# A nanobody against a Negativicutes cupin

A site that mixes greasy side chains, charges and exposed backbone poses an awkward chemical problem: a binder has to cover the nonpolar surface while compensating each polar group it strips of water. This site, on a cupin domain-containing protein from Negativicutes, had all three.

Target sequence: MIKRAGTFNEEIRPNMLGGKGEVKLMHLMEGGEFQGKGRLFSINTIKPGCSIGSHQHKGDVEAYYVLKGEATYYDNGERTILKPGDMAFTDNMQSHGIENEGTEDVEVLALILYA

Starting nanobody: EVQLVESGGGLVQPGGSLRLSCAASGFTLDSDDIIHWVRRAPGKGEELVARLIPLIGNTYYADSVKGRFTISADISKNTAYLQMNSLRVEDTAVYYCARIDLYLASGYYDDDDYHWGQGTLVTVSS

The two are predicted to dock like this:
């Protein structure tokens, strides 16, 4: 099966996980396509001033791969900057958050797998 | 109404065993559900204790309970279980079961996306 550009389900999450503003999720995979092994494969768009709040992964893991923009990233509370081509991995029981403190959109490819 | 009701909690001595039950009513548990057991000790945050994905037989256990606790489900009885062996004082908590559909389209789940039980208290004390 091929999914063409412009056909993906999009979702806008206000105050996502306690964050600021809105985050848009474009779901690349949904439902049974994960075969019970994951729950997210999306492109998340974070506009200037918006964020995904810091949260702990419990029984799963998450990867962010930066496609566009520069993101402020919190790795168990430790602040760093992610640039296009960087990847952050949050293991089970670890916490992370991501914020756009810049002036251009941040886009990340996000993957959540069950541990 | 859609409900999850936990039972089987109580007072037990260190080293003892309890079996918690989570009975579903108003809907049918099936292999497409993800079943969680979560605990909250006094003054502490929530801890995911165990998770079962029946479709693929996948289980997850917190390191603090690995080897001592077993999650299971009996779909014919519409009930999930947490078998707790070799209990310790630090296992004292209110235990909640929670259920979410495996095929929910949104991959970021809020607490509002789950069906929660009201909890059952487990006290491990001499």
């Amino acid at each position: 099966m091929i999914k063409r550009a412009g056909t993906f389900n999009e979702e806008i999450r206000p105050n996502m996980l306690g964050g600021k503003g809105e985050v848009k999720l474009m779901h690349l995979m949904e439902g049974g396509e994960f075969q019970g092994k994951g729950r997210l494969f999306s492109i998340n768009t974070i506009k200037p001033g918006c964020s995904i709040g810091s949260h702990q992964h419990k029984g799963d893991v998450e990867a962010y791969y930066v496609l566009k923009g520069e993101a402020t990233y919190y790795d168990n509370g430790e602040r760093t900057i992610l640039k296009p081509g960087d990847m952050a991995f949050t293991d089970n029981m670890q916490s992370h958050g991501i914020e756009n403190e810049g002036t251009e959109d941040v886009e990340v490819l996000a993957l959540i797998l069950y541990a | 109404e859609v409900q999850l009701v936990e039972s089987g909690g109580g007072l037990v001595q260190p080293g003892g065993s309890l079996r918690l039950s989570c009975a579903a009513s108003g809907f049918t548990l099936d292999s497409d559900d993800i079943i969680h057991w979560v605990r909250r000790a006094p003054g502490k945050g929530e801890e995911l204790v165990a998770r079962l994905i029946p479709l693929i037989g996948n289980t997850y256990y917190a390191d603090s309970v690995k080897g001592r606790f077993t999650i299971s489900a009996d779909i014919s009885k519409n009930t999930a279980y947490l078998q707790m062996n070799s209990l310790r004082v630090e296992d004292t908590a209110v235990y909640y079961c929670a259920r979410i559909d495996l095929y929910l389209a949104s991959g970021y789940y809020d607490d509002d996306d789950y069906h929660w039980g009201q909890g059952t208290l487990v006290t491990v004390s001499s």

All structures and binding outcomes here were computed predictions, with no experiment behind them. Residues are numbered sequentially along each chain, without an antibody numbering scheme.

## CDR3 and the target's strands

The first candidate, Gly107Gln in CDR3, was predicted to underperform the starting design in binding. The glycine's backbone had hydrogen-bonded to target Arg39, and the variant could not be placed reliably. Glycine fits tight spaces and unusual backbone angles, and the loop may have needed either ability.

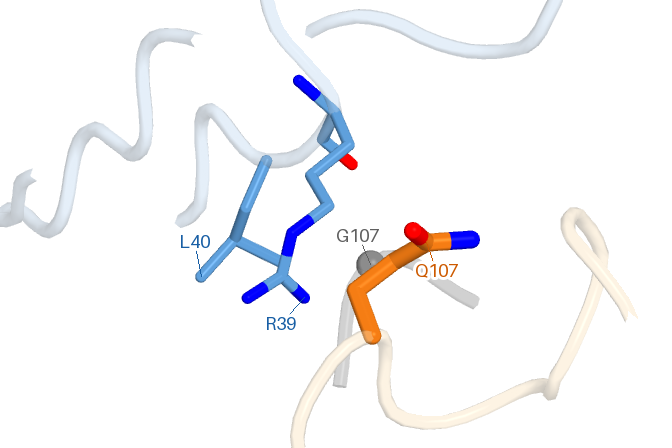
Gly107Gln near target Arg39 and Leu40, with the old side chain in gray, the new one in orange and target residues in blue. Dashes in these pictures mark polar contacts in a single prediction; only those that persist from model to model count as bonds in the text.

Predicted affinity after Ile34Tyr in CDR1 and Tyr108Val in CDR3 stood below that of the starting design. Ile34 had rested against target Tyr114. Tyr108 had lain among target Met16, Leu17, Leu25, Leu40, Glu62 and Ile112, hydrogen-bonding to Asn44 and Glu62 and, through its backbone, to Arg13. No convincing complex emerged, and either mutation could have been responsible.

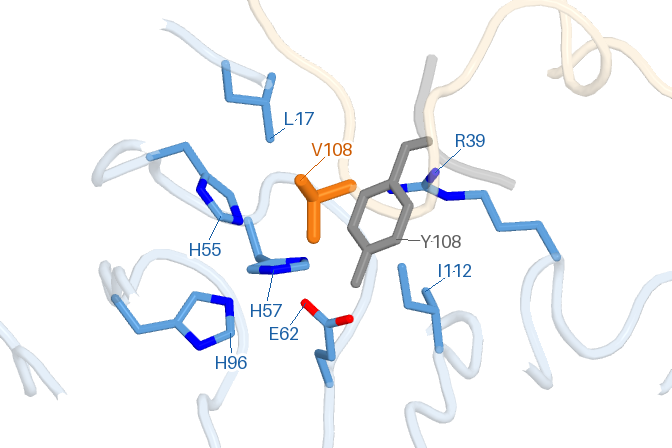
Tyr108Val, with target residues including Leu17, Glu62 and Ile112.

The candidate combining Leu102Gln and Tyr108Leu showed poorer modelled binding. Its position on the target was uncertain. Leu102 of CDR3 had covered target Gly36, so this pair made one nonpolar contact polar while also removing the tyrosine's ring and hydroxyl. The effects could not be separated.

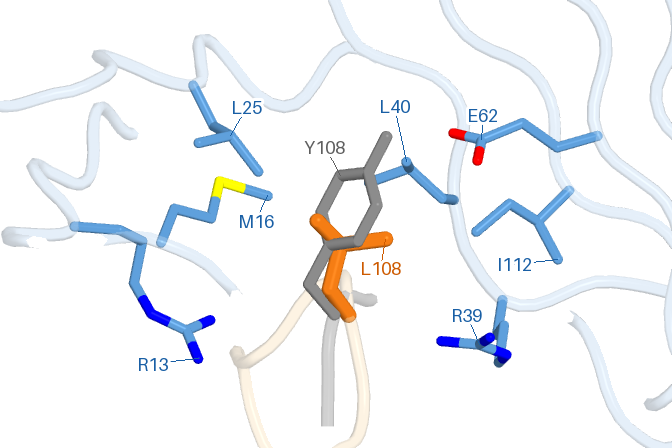
Tyr108Leu, with target residues including Met16, Leu25, Leu40 and Glu62.

Following Tyr108Met alone, predicted binding was reduced, and no dependable pose was found. Methionine is a reasonable partner for the target's leucines, but it cannot reproduce tyrosine's hydrogen bonds to target Asn44 and Glu62. Hydrophobicity alone was apparently insufficient in this pocket.

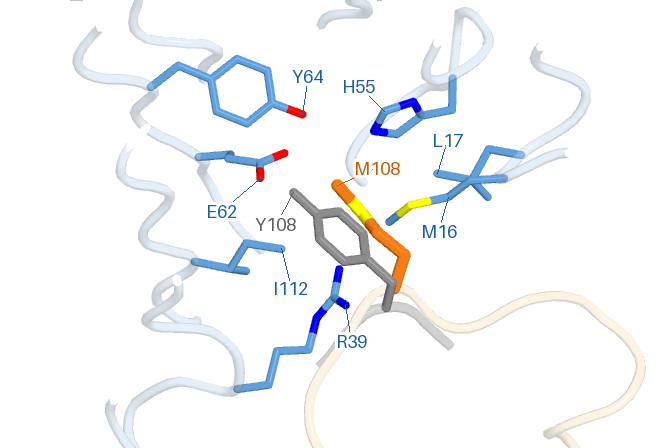
Tyr108Met, with target residues including Met16, Leu17, Glu62 and Tyr64.

Tyr108Lys also underperformed the starting design in computed binding. Lysine might in principle have paired with target Glu62, but the nanobody found no settled placement. Like the other replacements, it lacked a flat ring with a polar tip, which was probably what suited the pocket.

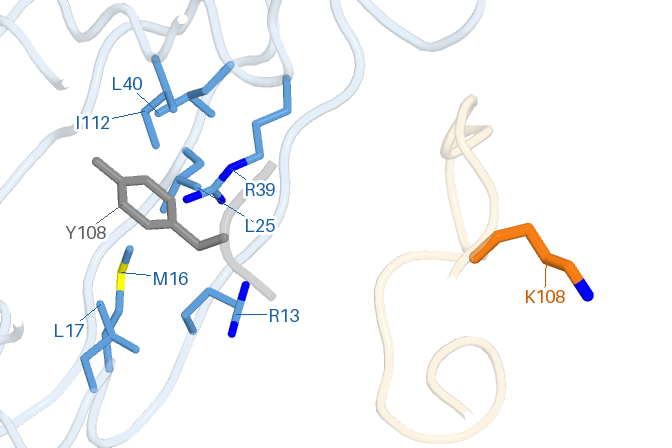
Tyr108Lys laid onto the earlier design's pose, with target residues including Met16, Leu25 and Ile112.

Expected affinity after Gly107Trp fell below that of the starting design. The pose was too uncertain to tell whether the backbone bond to target Arg39 survived. As with glutamine, a side chain here plausibly crowded or strained the loop.

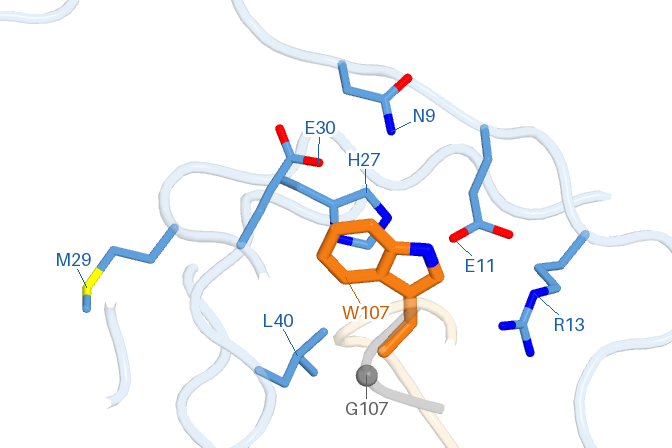
Gly107Trp, with target residues including Glu11, Arg13, His27 and Leu40.

## CDR2 and the target's C-terminus

The CDR2 candidate with Arg51Ile and Ile53Met showed poorer predicted binding. Both original residues had leaned on target Tyr114, and Arg51 had hydrogen-bonded to the backbone of target Gly59 and Ala115. An isoleucine side chain cannot donate those bonds, although with paired mutations and no trustworthy pose the cause stayed open. The starting design remained the best design so far.

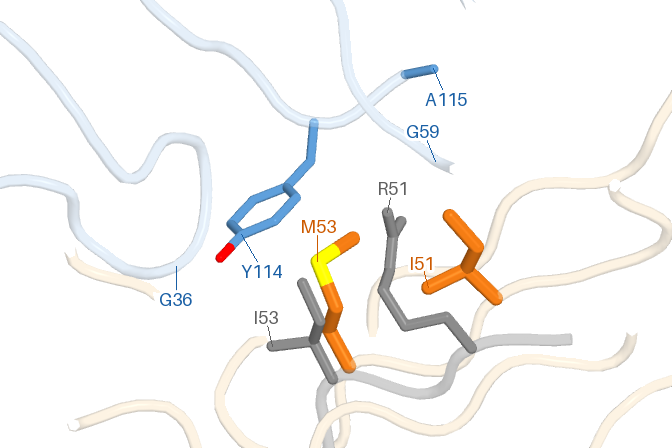
Arg51Ile and Ile53Met, with target Gly36, Gly59, Tyr114 and Ala115.

## CDR3 around target Arg39

Following Tyr109Arg, modelled binding was enhanced, and this became the best design so far. The tyrosine had lain against target Arg39, whereas the new arginine held no persistent contact. Binder Ser106 now packed against Arg39, which suggested a local adjustment, but the contacts did not really explain the gain.

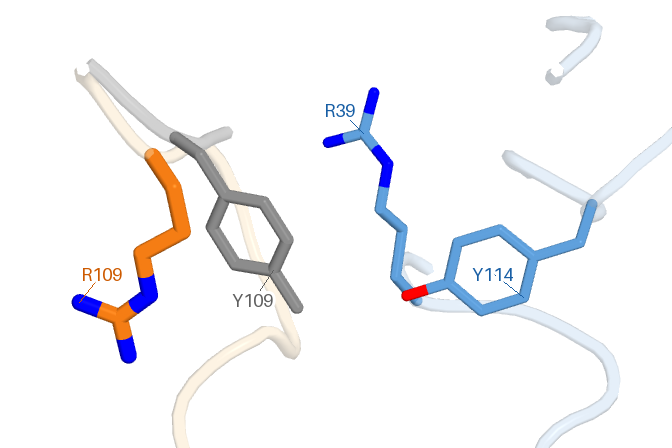
Tyr109Arg, with target Arg39 and Tyr114.

Adding Asp101Pro and Leu104Pro gave a candidate predicted to outperform the Arg109 design, and both were carried forward. Neither original residue had made a lasting contact. Now Pro104 sat against target Arg39, Pro101 grazed target Tyr114, and the pose shifted. Binder Leu102 gained packing and a backbone hydrogen bond with Tyr114, while framework Glu46 formed a salt bridge with target Lys58.

In exchange, the binder gave up the packing of Arg51 on target Tyr114 and of Tyr60 on target Gly59, along with a hydrogen bond from Ser106 to the backbone of target Gly31. Proline restricts the backbone, so the pair may have held CDR3 in a favorable shape, though neither could be credited alone.

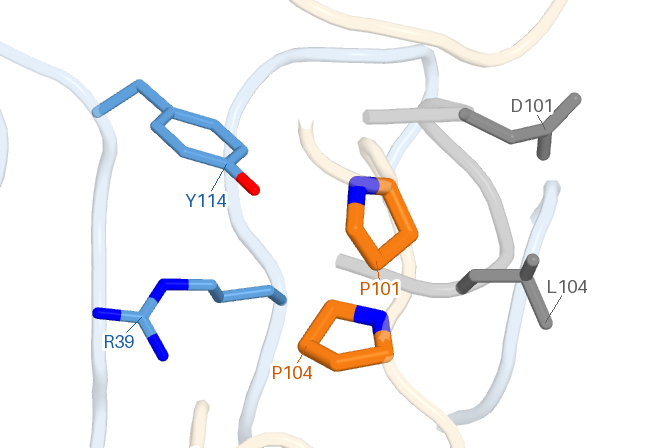
Leu104Pro and Asp101Pro near target Arg39 and Tyr114, with the old binder laid onto the new pose.

Computed affinity after Leu102Thr stood far below that of the proline design. Leucine had spanned target Gly36 and Tyr114, and with threonine no clear binding mode remained. A shorter, polar, β-branched side chain probably could not cover that surface, a reading consistent with the earlier candidate containing glutamine there.

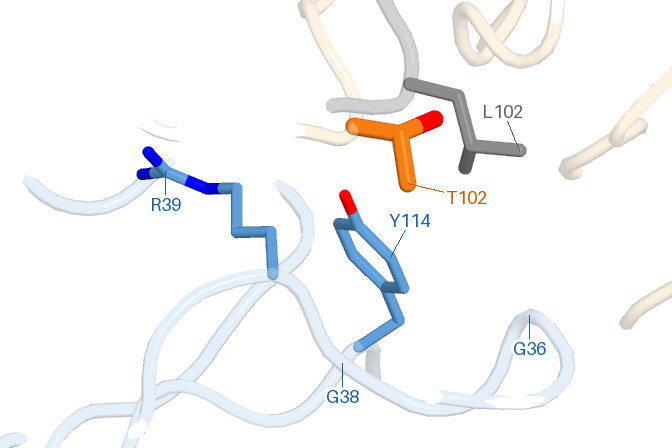
Leu102Thr, with target Gly36, Gly38, Arg39 and Tyr114.

The Gly107Ala variant showed much poorer predicted binding. Alanine kept the backbone hydrogen bond to target Arg39, yet binder Ser106 lost its packing on target Arg13, and framework Leu48 came away from target Lys58. Taken with glutamine and tryptophan, this suggested that even a methyl group here disturbed how the nanobody sat.

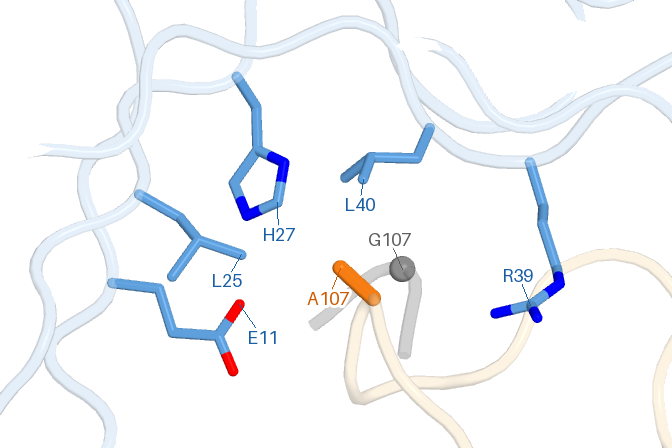
Gly107Ala, with target residues including Leu25, His27, Arg39 and Leu40.

Following Tyr103Ser and Ser106Trp together, modelled binding was sharply reduced. Tyr103 had covered target Gly31, Gly32, Phe34 and Gly36 and hydrogen-bonded to the Gly36 backbone, while Ser106 had packed against and hydrogen-bonded to target Arg13. Glycine-rich stretches expose backbone on which a ring can lie. Losing that ring or adding bulk at binder position 106 could each explain why no credible pose appeared.

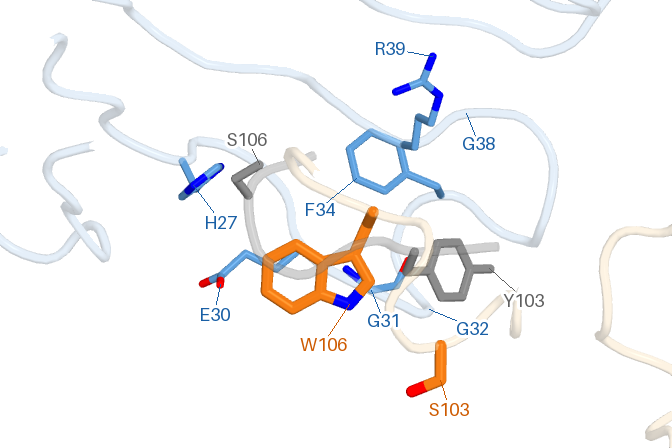
Ser106Trp and Tyr103Ser laid onto the earlier design's pose, with target residues including His27, Gly31, Gly32 and Phe34.

The candidate with Tyr103Phe and Tyr108Leu was predicted to underperform the best design so far by a wide margin. It could not be positioned with confidence. Both hydroxyls were gone, and Tyr108 had by then been hydrogen-bonding to target Tyr64 as well as Asn44 and Glu62. Earlier results made Tyr108Leu the likelier cause, but Tyr103Phe was never tested alone.

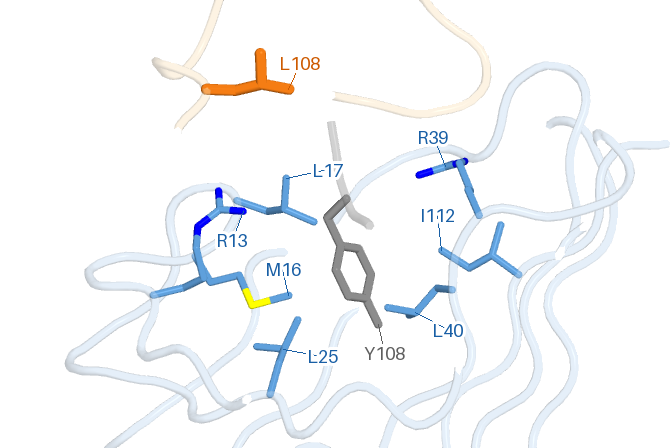
Tyr108Leu laid onto the earlier design's pose, with target residues including Met16, Leu17, Leu40 and Ile112.

## The surface around target Tyr114

Predicted affinity after Ile34Val stood above that of the proline design, so the mutation was kept. Valine touched target Tyr114 just as isoleucine had, with the same β-branched, nonpolar character and one carbon fewer. The contacts offered no clear reason for the improvement.

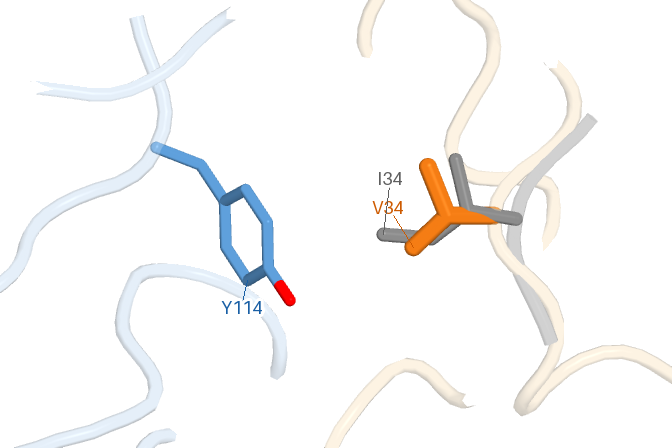
Ile34Val, with target Tyr114.

The candidate pairing Val34Trp with Arg51Leu showed far poorer computed binding, with no well-defined complex. Tryptophan may have been too large beside target Tyr114, and leucine could not replace arginine's bonds to the backbone of target Gly59 and Ala115. Both ideas fitted earlier candidates, but neither change was isolated.

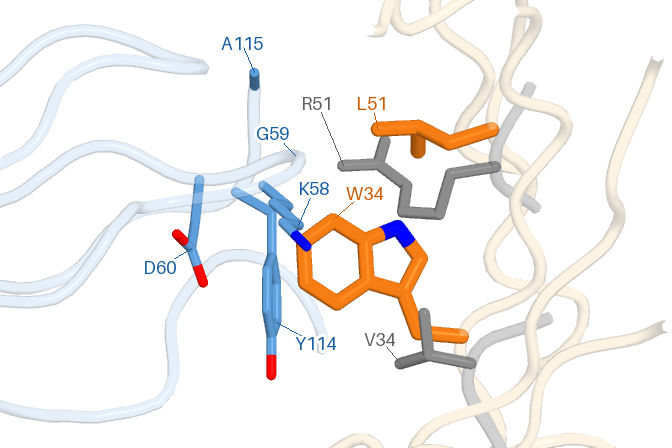
Val34Trp and Arg51Leu, with target residues including Gly59, Tyr114 and Ala115.

Following Ile100Ser and Arg109Tyr in CDR3, predicted binding was enhanced over the Val34 design, and both were retained. Binder position 100 had no stable contact before or after. Arg109 had by this stage acquired a salt bridge with target Asp60, but it also pressed against the like charge of target Arg39. The restored tyrosine lay on Arg39 and hydrogen-bonded to target Tyr114.

Relief of repulsion may have helped. However, arginine had been favored before the prolines and Val34 arrived, so either the preference depended on its surroundings or Ser100 supplied the gain.

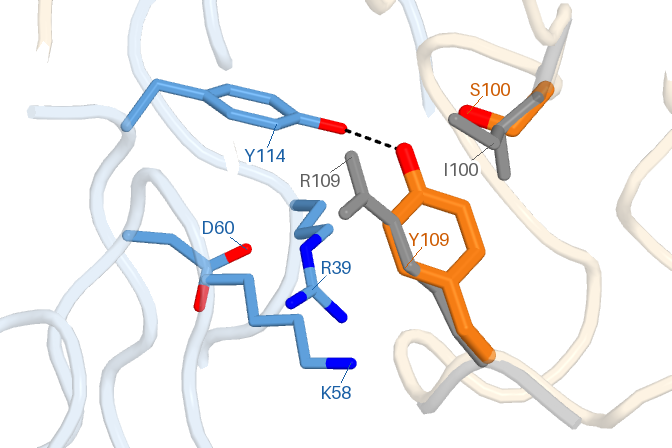
Arg109Tyr and Ile100Ser, with target Arg39, Lys58, Asp60 and Tyr114.

## CDR3 beside target Arg13

The Ser106Glu variant underperformed the best design so far in modelled binding. Serine had rested against target Arg13, and glutamate kept that contact and added a salt bridge, so the contacts alone did not account for the loss. Perhaps the ion pair failed to repay the cost of desolvating and ordering a longer, charged side chain.

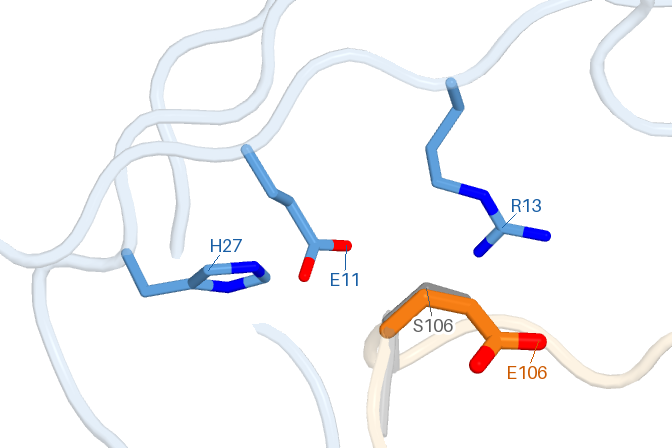
Ser106Glu, with target Glu11, Arg13 and His27.

## The whole interface

The best design overall carried Ile34Val, Ile100Ser, Asp101Pro and Leu104Pro, with position 109 back at tyrosine. Its interface was confidently modelled, and its predicted binding was far better than that of the starting design.

Final sequence: EVQLVESGGGLVQPGGSLRLSCAASGFTLDSDDVIHWVRRAPGKGEELVARLIPLIGNTYYADSVKGRFTISADISKNTAYLQMNSLRVEDTAVYYCARSPLYPASGYYDDDDYHWGQGTLVTVSS

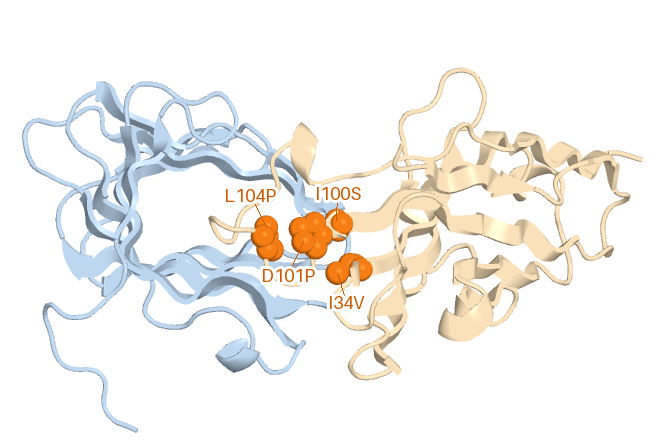
The final complex, with the target in pale blue, the binder in pale orange and side chains that differ from the start as orange spheres.

The predictions favored an interface carried by CDR3. Binder position 108 called for tyrosine, with a ring for the hydrophobic pocket and a hydroxyl for target Asn44, Glu62 and Tyr64, and position 107 called for glycine. Nonpolar Leu102 bridged target Gly36 and Tyr114, while aromatic Tyr103 covered the glycine-rich stretch. The prolines at 101 and 104 were favored as a pair, as were Ser100 and Tyr109 in that setting.

Around this core, the models favored a small nonpolar residue at binder position 34 and retained Arg51 as a donor to target backbone. Binder Ile53, Ile56 and Tyr60 met target Tyr114, Gly36 and Asn92, respectively, and binder Glu46 and Asp110 paired with target Lys58 and Arg13.

On these predictions, the things to avoid were a side chain at binder position 107, a nonaromatic residue at 108, a polar residue at 102, and glutamate at 106 despite its salt bridge. Large aromatics at 34, aliphatic residues at 51 and replacements for Tyr103 also looked unfavorable, though that evidence came only from paired mutations.